Interviewer: The target is DNA polymerase III subunit chi from a Xanthomonadales bacterium.

Target sequence: MTAECQVDFYLLRNAALEVRQFACRLAAMAWERGHRVAMLVESEQAAEELDRLLWDFPPGRFIPHEAGPDGAAAPVWIASAASLKEGDVVINLSPQPVAEPSRFRRLLEIVPQVEAQRRASREKFRYYRDRGFRAEMHEISE

Starting binder: QIELSDKMVEGMRKARRFVIDLLAGPEKSEEEREERWNEIVRLYKELSPEEQRVFLARMFFMTIGLIKYFRERRREERRRQ

Computed backbone of the complex, before any changes:
């Protein structure tokens, strides 16, 4: 079965662009378009920090969100790999690729100007490509 | 942008979950609901007046957003049936 998930890599070309803040911008845009959003994180601490950030960022957006295994009811859900379920958009903030990307219509990856994370992103790109997913690159300067 | 204290975040998280449970969660006993409500109020009362104002503003918009979201999801579910 051919999987239908658009994978988009956002290459941050400005060292001042912070990954989590950019992810919140993407989540806000997707939510405003009526999409259900999962933000995949690697730890409870990362989830806590992101949850706190979304209360006030992006400024003035007041995005309904929740973290944790029961948080899937919220339009923006901060999830772990173990609890992740199907949805419209997944924003990957973990170092691992997203398993079974076809659970989502879009999968968003963010690549900062940090060599270790850039290498990990090349591994993720290969992972998705090898499984037949279309992956596109977008350069972000501002 | 106003920095959120740990007490504010704890209270807002409990309030947010309380609202989500009321709108879309499993049925809870009256005793459980009252206990959770009382905990939220206790945390709120420990906040400074400025923190209380921010807490209420954040929770107001969060609650409205959740209500609108769950009403739209119910409308979508009815269209599919």
């Amino acid at each position: 079965m051919t999987a239908e998930c658009q994978v988009d890599f956002y290459l941050l070309r400005n060292a001042a662009l912070e990954v989590r803040q950019f992810a919140c911008r993407l989540a806000a845009m997707a939510w405003e378009r009526g999409h259900r959003v999962a933000m995949l994180v690697e730890s409870e601490q990362a989830a806590e920090e992101l949850d706190r950030l979304l209360w006030d960022f992006p400024p003035g957006r007041f995005i309904p969100h929740e973290a944790g295994p029961d948080g899937a009811a919220a339009p923006v859900w901060i999830a772990s790999a173990a609890s992740l379920k199907e949805g419209d958009v997944v924003i990957n903030l973990s170092p691992q690729p997203v398993a079974e990307p076809s659970r989502f219509r879009r999968l968003l990856e963010i690549v900062p100007q940090v060599e270790a994370q850039r290498r990990a992103s090349r591994e993720k790109f290969r992972y998705y490509r090898d499984r037949g997913f279309r992956a596109e690159m977008h350069e972000i300067s501002e | 942008q106003i920095e959120l204290s740990d007490k504010m975040v704890e209270g807002m998280r409990k309030a947010r979950r309380f609202v989500i449970d009321l709108l879309a969660g499993p049925e809870k006993s009256e005793e459980e609901r009252e206990e959770r409500w009382n905990e939220i109020v206790r945390l709120y009362k420990e906040l400074s007046p400025e923190e209380q104002r921010v807490f209420l503003a954040r929770m107001f918009f969060m609650t409205i957003g959740l209500i609108k979201y769950f009403r739209e999801r119910r409308r979508e579910e009815r269209r599919r049936q």

Designer: All structures and binding effects here come from computation, not measurement.

Interviewer: The binder's Arg17 forms a salt bridge with the target's Glu66 and hydrogen-bonds to the backbone of its Asp70. Does Arg17His weaken or strengthen the predicted grip?

Designer: It weakens it. Histidine only grazes Glu66. Shorter and mostly uncharged, it probably cannot replace either bond.

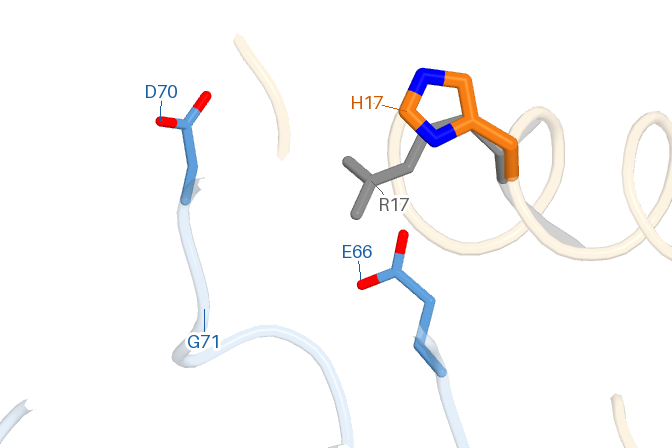
Arg17His, with the old side chain gray, the new one orange, and target residues Glu66, Asp70 and Gly71 blue. In every panel, a dashed line is a polar contact in that particular model; the text goes by what most predictions agree on, which may be fewer bonds.

Interviewer: Assume Glu72Lys, where the binder's glutamate has no steady target contact. Is binding predicted to drop?

Designer: No, it's predicted to rise, and this becomes the parent sequence. Lysine merely brushes the target's Gly34, so contacts don't explain the gain.

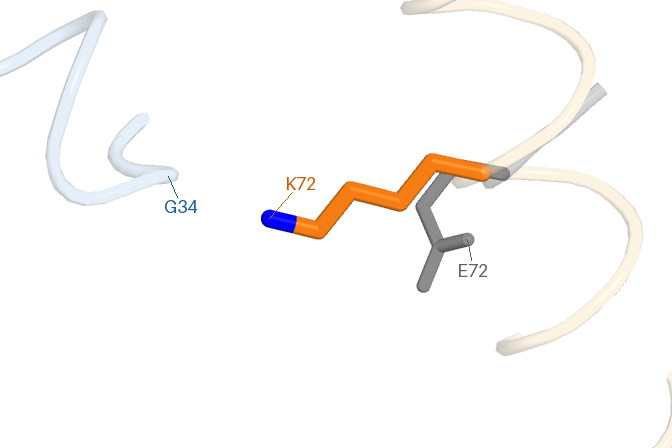
Glu72Lys beside target Gly34.

Interviewer: Verdict on Arg16Gln/Arg58Lys? The binder's Arg16 forms salt bridges with target Asp51 and Glu66, rests against Trp55 and hydrogen-bonds to His65. Its Arg58 lies against target Trp55 and Phe62 and pairs with Asp56.

Designer: Detrimental, as modelled. Gln16 keeps a hydrogen bond to His65's backbone but neither salt bridge. Lys58 still pairs with Asp56 but loses the aromatic packing. Either change could be responsible.

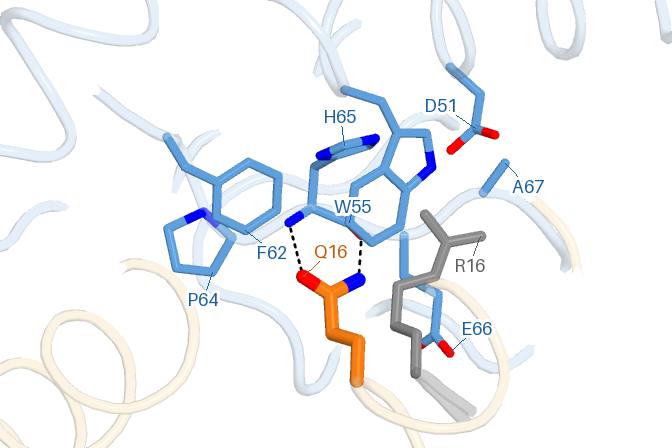
Arg16Gln near target Asp51, Trp55, His65 and Glu66.

Interviewer: Phe61, in the binder's third helix, sits against the target's Phe62. What does Phe61Ile do to the predicted grip?

Designer: It weakens it greatly. Isoleucine still meets Phe62, but binder Arg16 loses its bridge to target Glu66, and binder Arg58 leaves target Trp55. Branching next to the backbone may suit this helical position poorly.

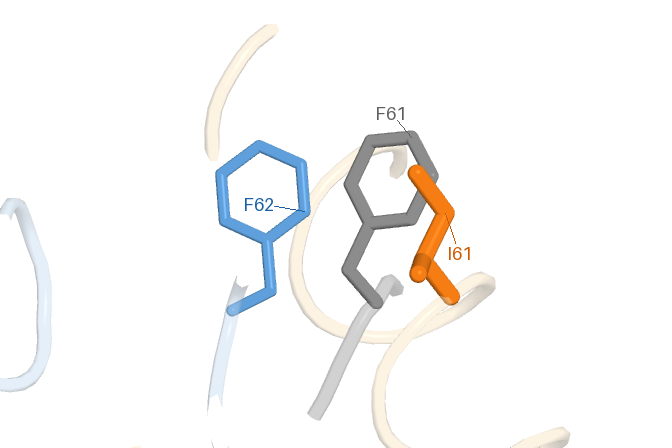
Phe61Ile beside target Phe62.

Interviewer: Suppose Phe61Val replaces that same ring. Is binding expected to drop?

Designer: Yes, sharply. Valine also reaches target Phe62, and the same Arg16 bridge disappears. It branches like isoleucine, which fits that inference.

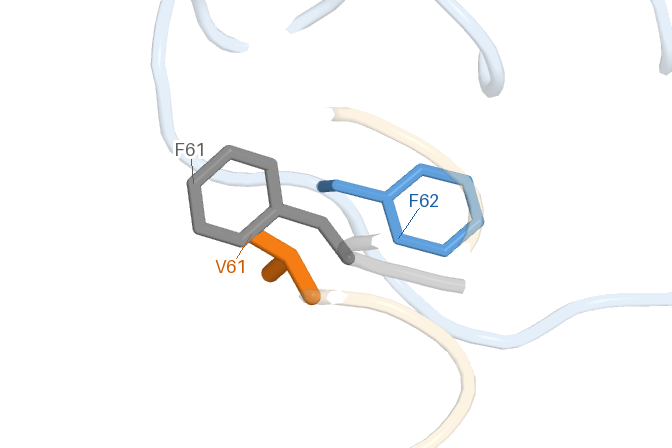
Phe61Val beside target Phe62.

Interviewer: Verdict on Arg16Lys, at the binder arginine that bridges target Asp51 and Glu66?

Designer: Strongly detrimental, by prediction. Lysine keeps the packing on target Trp55, His65 and Glu66 but forms neither salt bridge. Charge alone seems insufficient: arginine's broad, flat tip can bond to several partners at once.

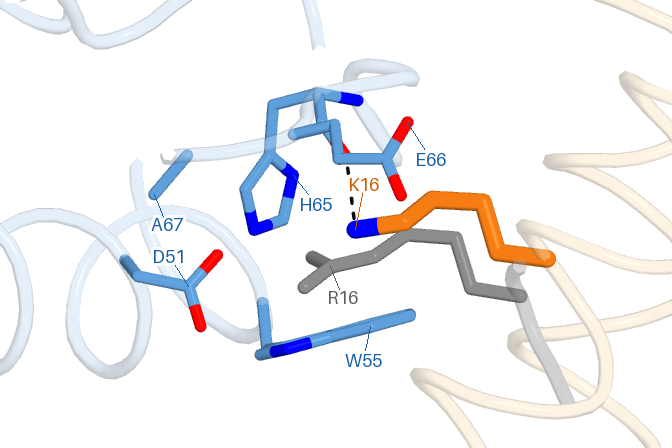
Arg16Lys among target Asp51, Trp55, His65 and Glu66.

Interviewer: Does Arg16Gly, removing that well-connected side chain altogether, loosen or tighten the modelled grip?

Designer: It loosens it greatly. Glycine has no steady contact with the target, and its flexibility may also unsettle the binder's first helix.

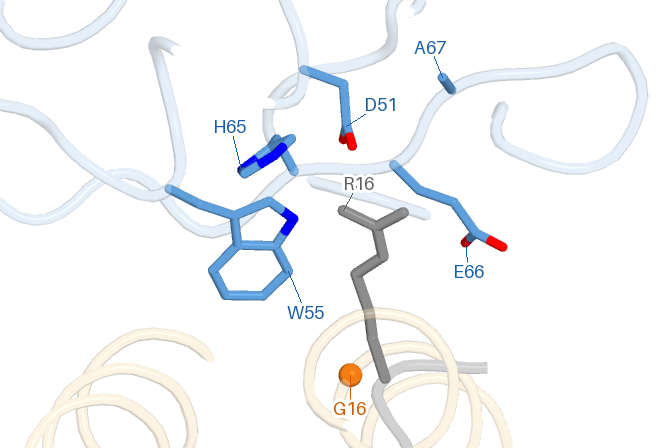
Arg16Gly near target Asp51, Trp55, His65 and Glu66.

Interviewer: Assume Arg16Gln alone at that bridging position. Is binding predicted to fall?

Designer: Yes. Glutamine lies against target Trp55, Pro64 and His65 and keeps the backbone hydrogen bond, but the salt bridges go, which probably matters. This change is thus harmful even without Arg58Lys.

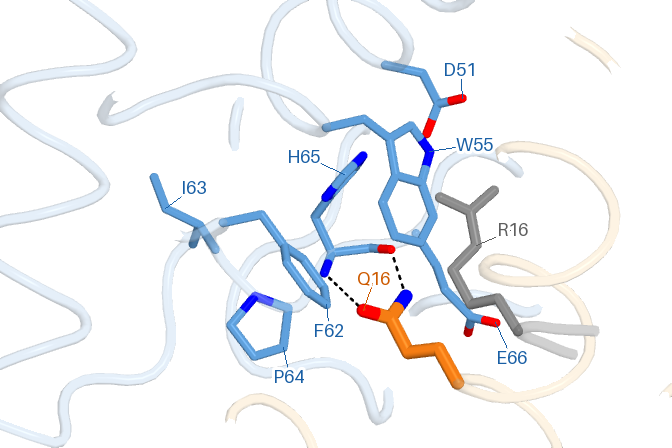
Arg16Gln near target Asp51, Trp55, Pro64, His65 and Glu66.

Interviewer: Verdict on Arg13Pro/Arg17Gln? These arginines in the binder's first helix pair with target Asp51 and Glu66, respectively.

Designer: Strongly detrimental in the prediction, which yields no reliable placement of the binder, so new contacts can't be read. Two positive charges go and proline tends to break helices, but this trial can't separate those effects.

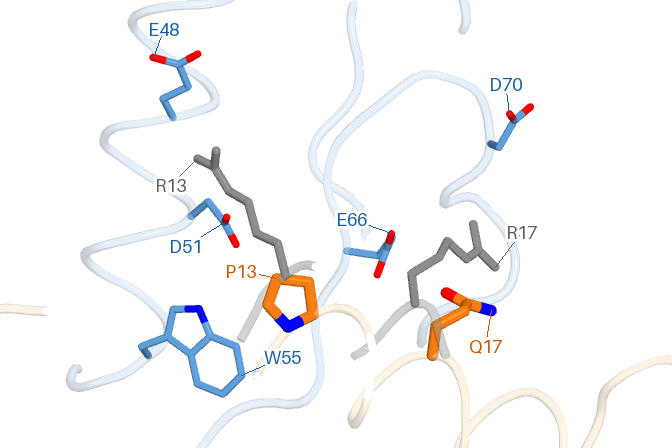
Arg13Pro/Arg17Gln with target Glu48, Asp51, Trp55, Glu66 and Asp70.

Interviewer: The binder's loop residue Ser5 skims target Arg52, and its Leu66 rests on target Pro64. Does Ser5Thr/Leu66Val weaken or strengthen the predicted hold?

Designer: It weakens it greatly. Both contacts persist, but binder Arg16, Arg58 and Phe70 lose contacts with target Glu66, Trp55 and Ala73, respectively. Valine may sit poorly in the third helix, though neither change is isolated.

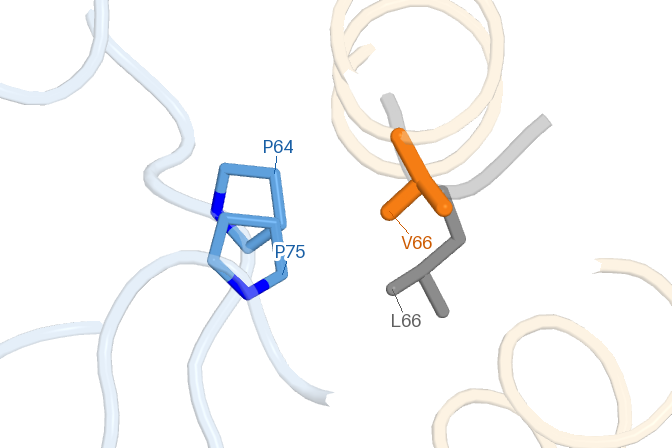
Leu66Val beside target Pro64 and Pro75.

Interviewer: Assume Leu4Asp/Gly65Lys. The binder's Leu4 lies against target Trp55 and Asp56, with a backbone hydrogen bond to Arg52, while its Gly65 hardly reaches target Pro64. Is binding predicted to drop?

Designer: No, it's predicted to rise, and both changes enter the parent sequence. Asp4 only grazes Arg52, but Lys65 lies against target Trp31 and Pro64 and hydrogen-bonds to the backbone of Arg61. Those contacts may outweigh the loss of three salt bridges, including binder Arg16's to target Glu66, though the credit can't be divided here.

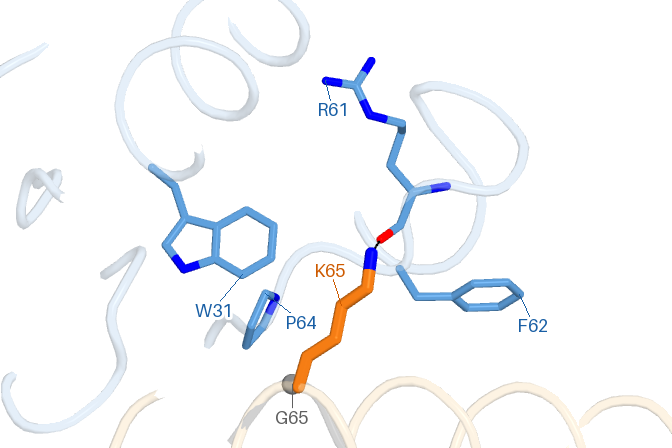
Gly65Lys among target Trp31, Arg61, Phe62 and Pro64.

Interviewer: Verdict on Arg16Gln in this parent sequence, where the arginine still bridges to target Asp51 and contacts Trp55, His65 and Glu66?

Designer: Strongly detrimental, as computed. Glutamine sits against target Phe62, Pro64 and His65, without Asp51 or Trp55, and binder Lys65 slips off Pro64. The arginine seems to help set the binder's position.

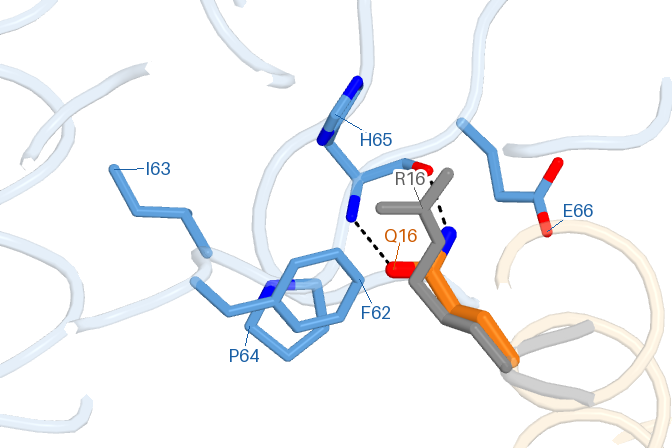
Arg16Gln near target Phe62, Pro64, His65 and Glu66, with the old binder laid onto the new pose.

Interviewer: The binder's Ala57 scarcely meets target Phe62. How does Ala57His affect the predicted grip?

Designer: It's essentially unchanged, and the parent sequence stays. Histidine settles against Phe62, but binder Arg17 and Phe70 lose some packing, perhaps cancelling any benefit.

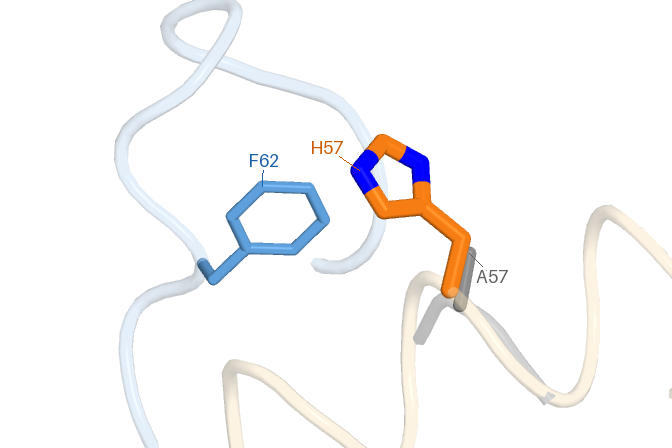
Ala57His beside target Phe62.

Interviewer: Suppose Arg17Ala, at the binder arginine that bonds to target Glu66 and the Asp70 backbone. Is binding expected to drop?

Designer: Yes, steeply. Alanine makes neither bond and only brushes Glu66. As with histidine, the likely cause is lost reach and charge beside an acidic patch.

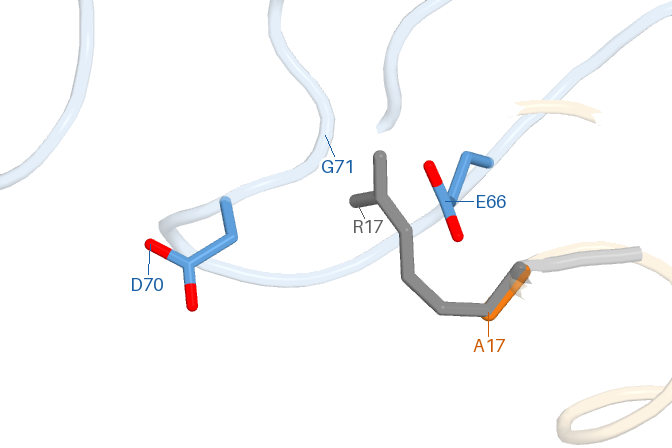
Arg17Ala near target Glu66, Asp70 and Gly71.

Interviewer: Verdict on Phe61Leu, at the binder ring resting on target Phe62?

Designer: Predicted detrimental. Leucine keeps that contact, while binder Met62 loses target His65. The penalty is smaller than for isoleucine or valine in the earlier parent sequence, consistent with branching farther from the backbone, but the contacts don't clearly explain it.

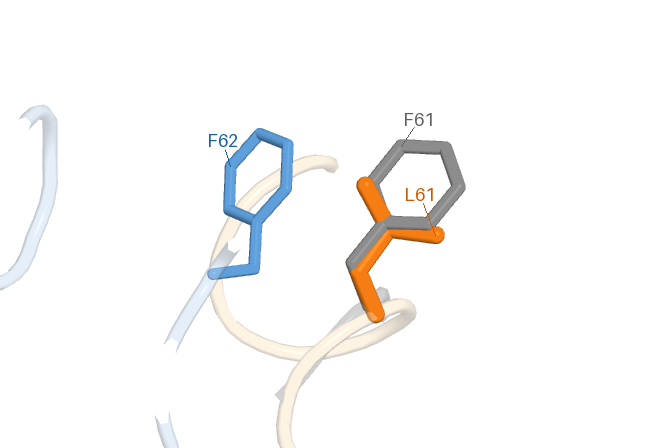
Phe61Leu beside target Phe62.

Interviewer: The binder's Lys65 contacts target Trp31, Pro64 and the Arg61 backbone. Does Lys65Ser weaken or strengthen the modelled grip?

Designer: It weakens it. Serine still touches Trp31 and Pro64 but loses the hydrogen bond, presumably being too short. That suggests lysine contributed to the earlier paired gain.

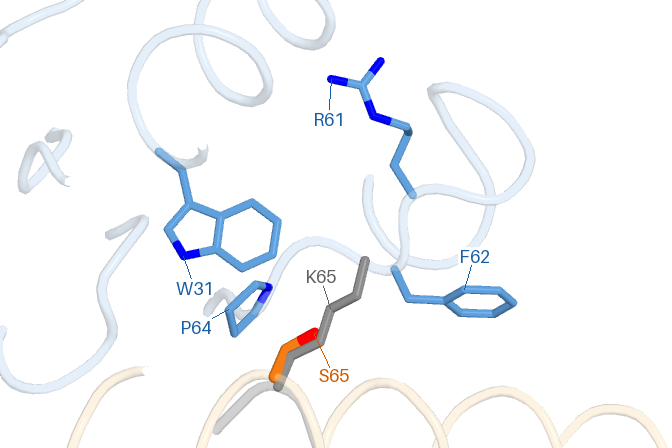
Lys65Ser among target Trp31, Arg61, Phe62 and Pro64.

Interviewer: Assume Phe61Asn, putting a polar side chain where the binder's ring meets target Phe62. Is binding predicted to drop?

Designer: No, it's predicted to stay about level, and the parent sequence keeps phenylalanine. Asparagine retains the contact, so a ring isn't required. Perhaps its flat amide lies against Phe62 as a ring would, which the three branched, oily side chains cannot do.

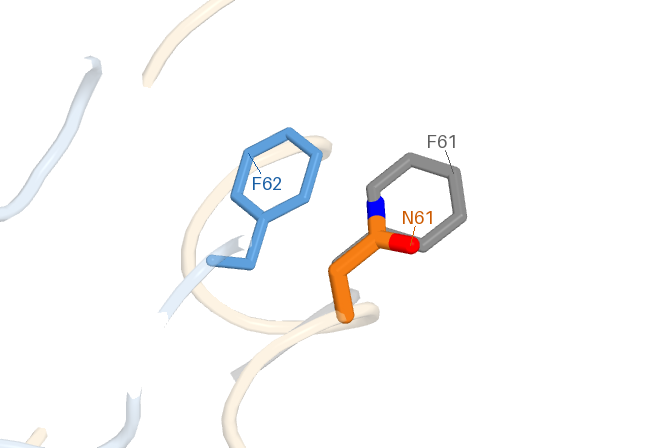
Phe61Asn beside target Phe62.

Interviewer: Verdict on Val9Tyr? That valine, in the binder's first helix, rests against target Arg52.

Designer: Beneficial, as predicted, and it joins the parent sequence. Tyrosine spans target Glu48, Asp51 and Arg52 and hydrogen-bonds to Asp51, while binder Asp4 and Asp6 gain bonds to Arg52. A broad ring with a polar tip probably suits this charged helix face.

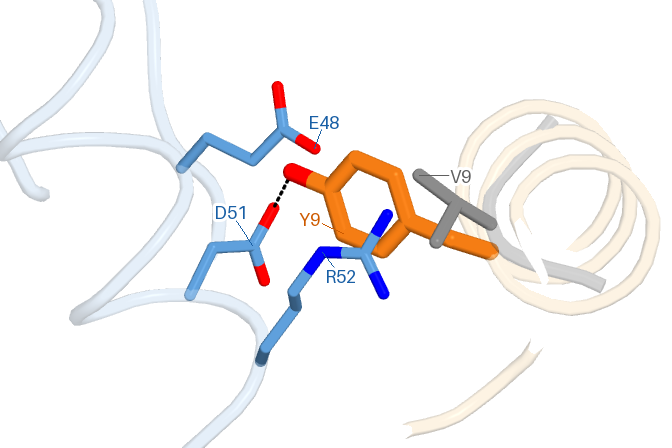
Val9Tyr against target Glu48, Asp51 and Arg52.

Interviewer: Which design is best overall?

Designer: That one, carrying Leu4Asp/Val9Tyr/Gly65Lys/Glu72Lys. It is predicted to bind far better than the starting binder, with a confidently modelled interface.

Final binder: QIEDSDKMYEGMRKARRFVIDLLAGPEKSEEEREERWNEIVRLYKELSPEEQRVFLARMFFMTIKLIKYFRKRRREERRRQ

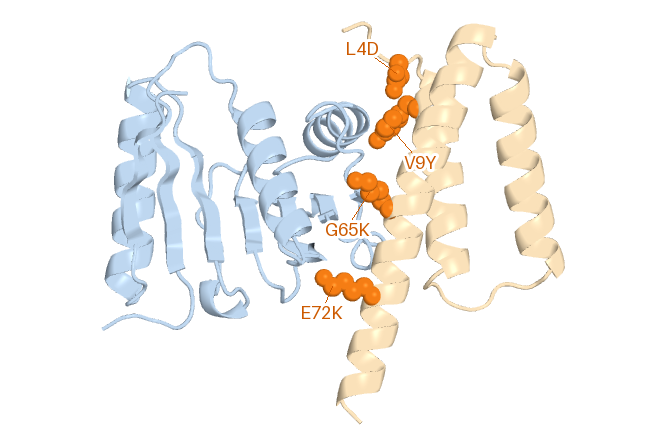
The whole final complex, with the target pale blue, the binder pale orange and side chains that differ from the start as orange spheres.

Interviewer: What does this target want from a binder?

Designer: The predictions favor arginines at binder positions 16 and 17, facing the target's Asp51, His65, Glu66 and Asp70. Every replacement tried there fares worse, even lysine at 16. They also favor tyrosine at 9 against the target's charged helix, a long lysine at 65 reaching target Trp31 and the Arg61 backbone, and lysine over glutamate at 72, for reasons unclear.

Binder Met12, Arg58, Met59 and Met62 cover target Trp55, and binder Leu66 and Tyr69 rest on target Pro64 and Pro75, though none is tested alone. At binder position 61, the predictions accept phenylalanine or asparagine and disfavor leucine and especially isoleucine or valine. Proline at 13 and valine at 66 also look risky, although each appears only alongside another change.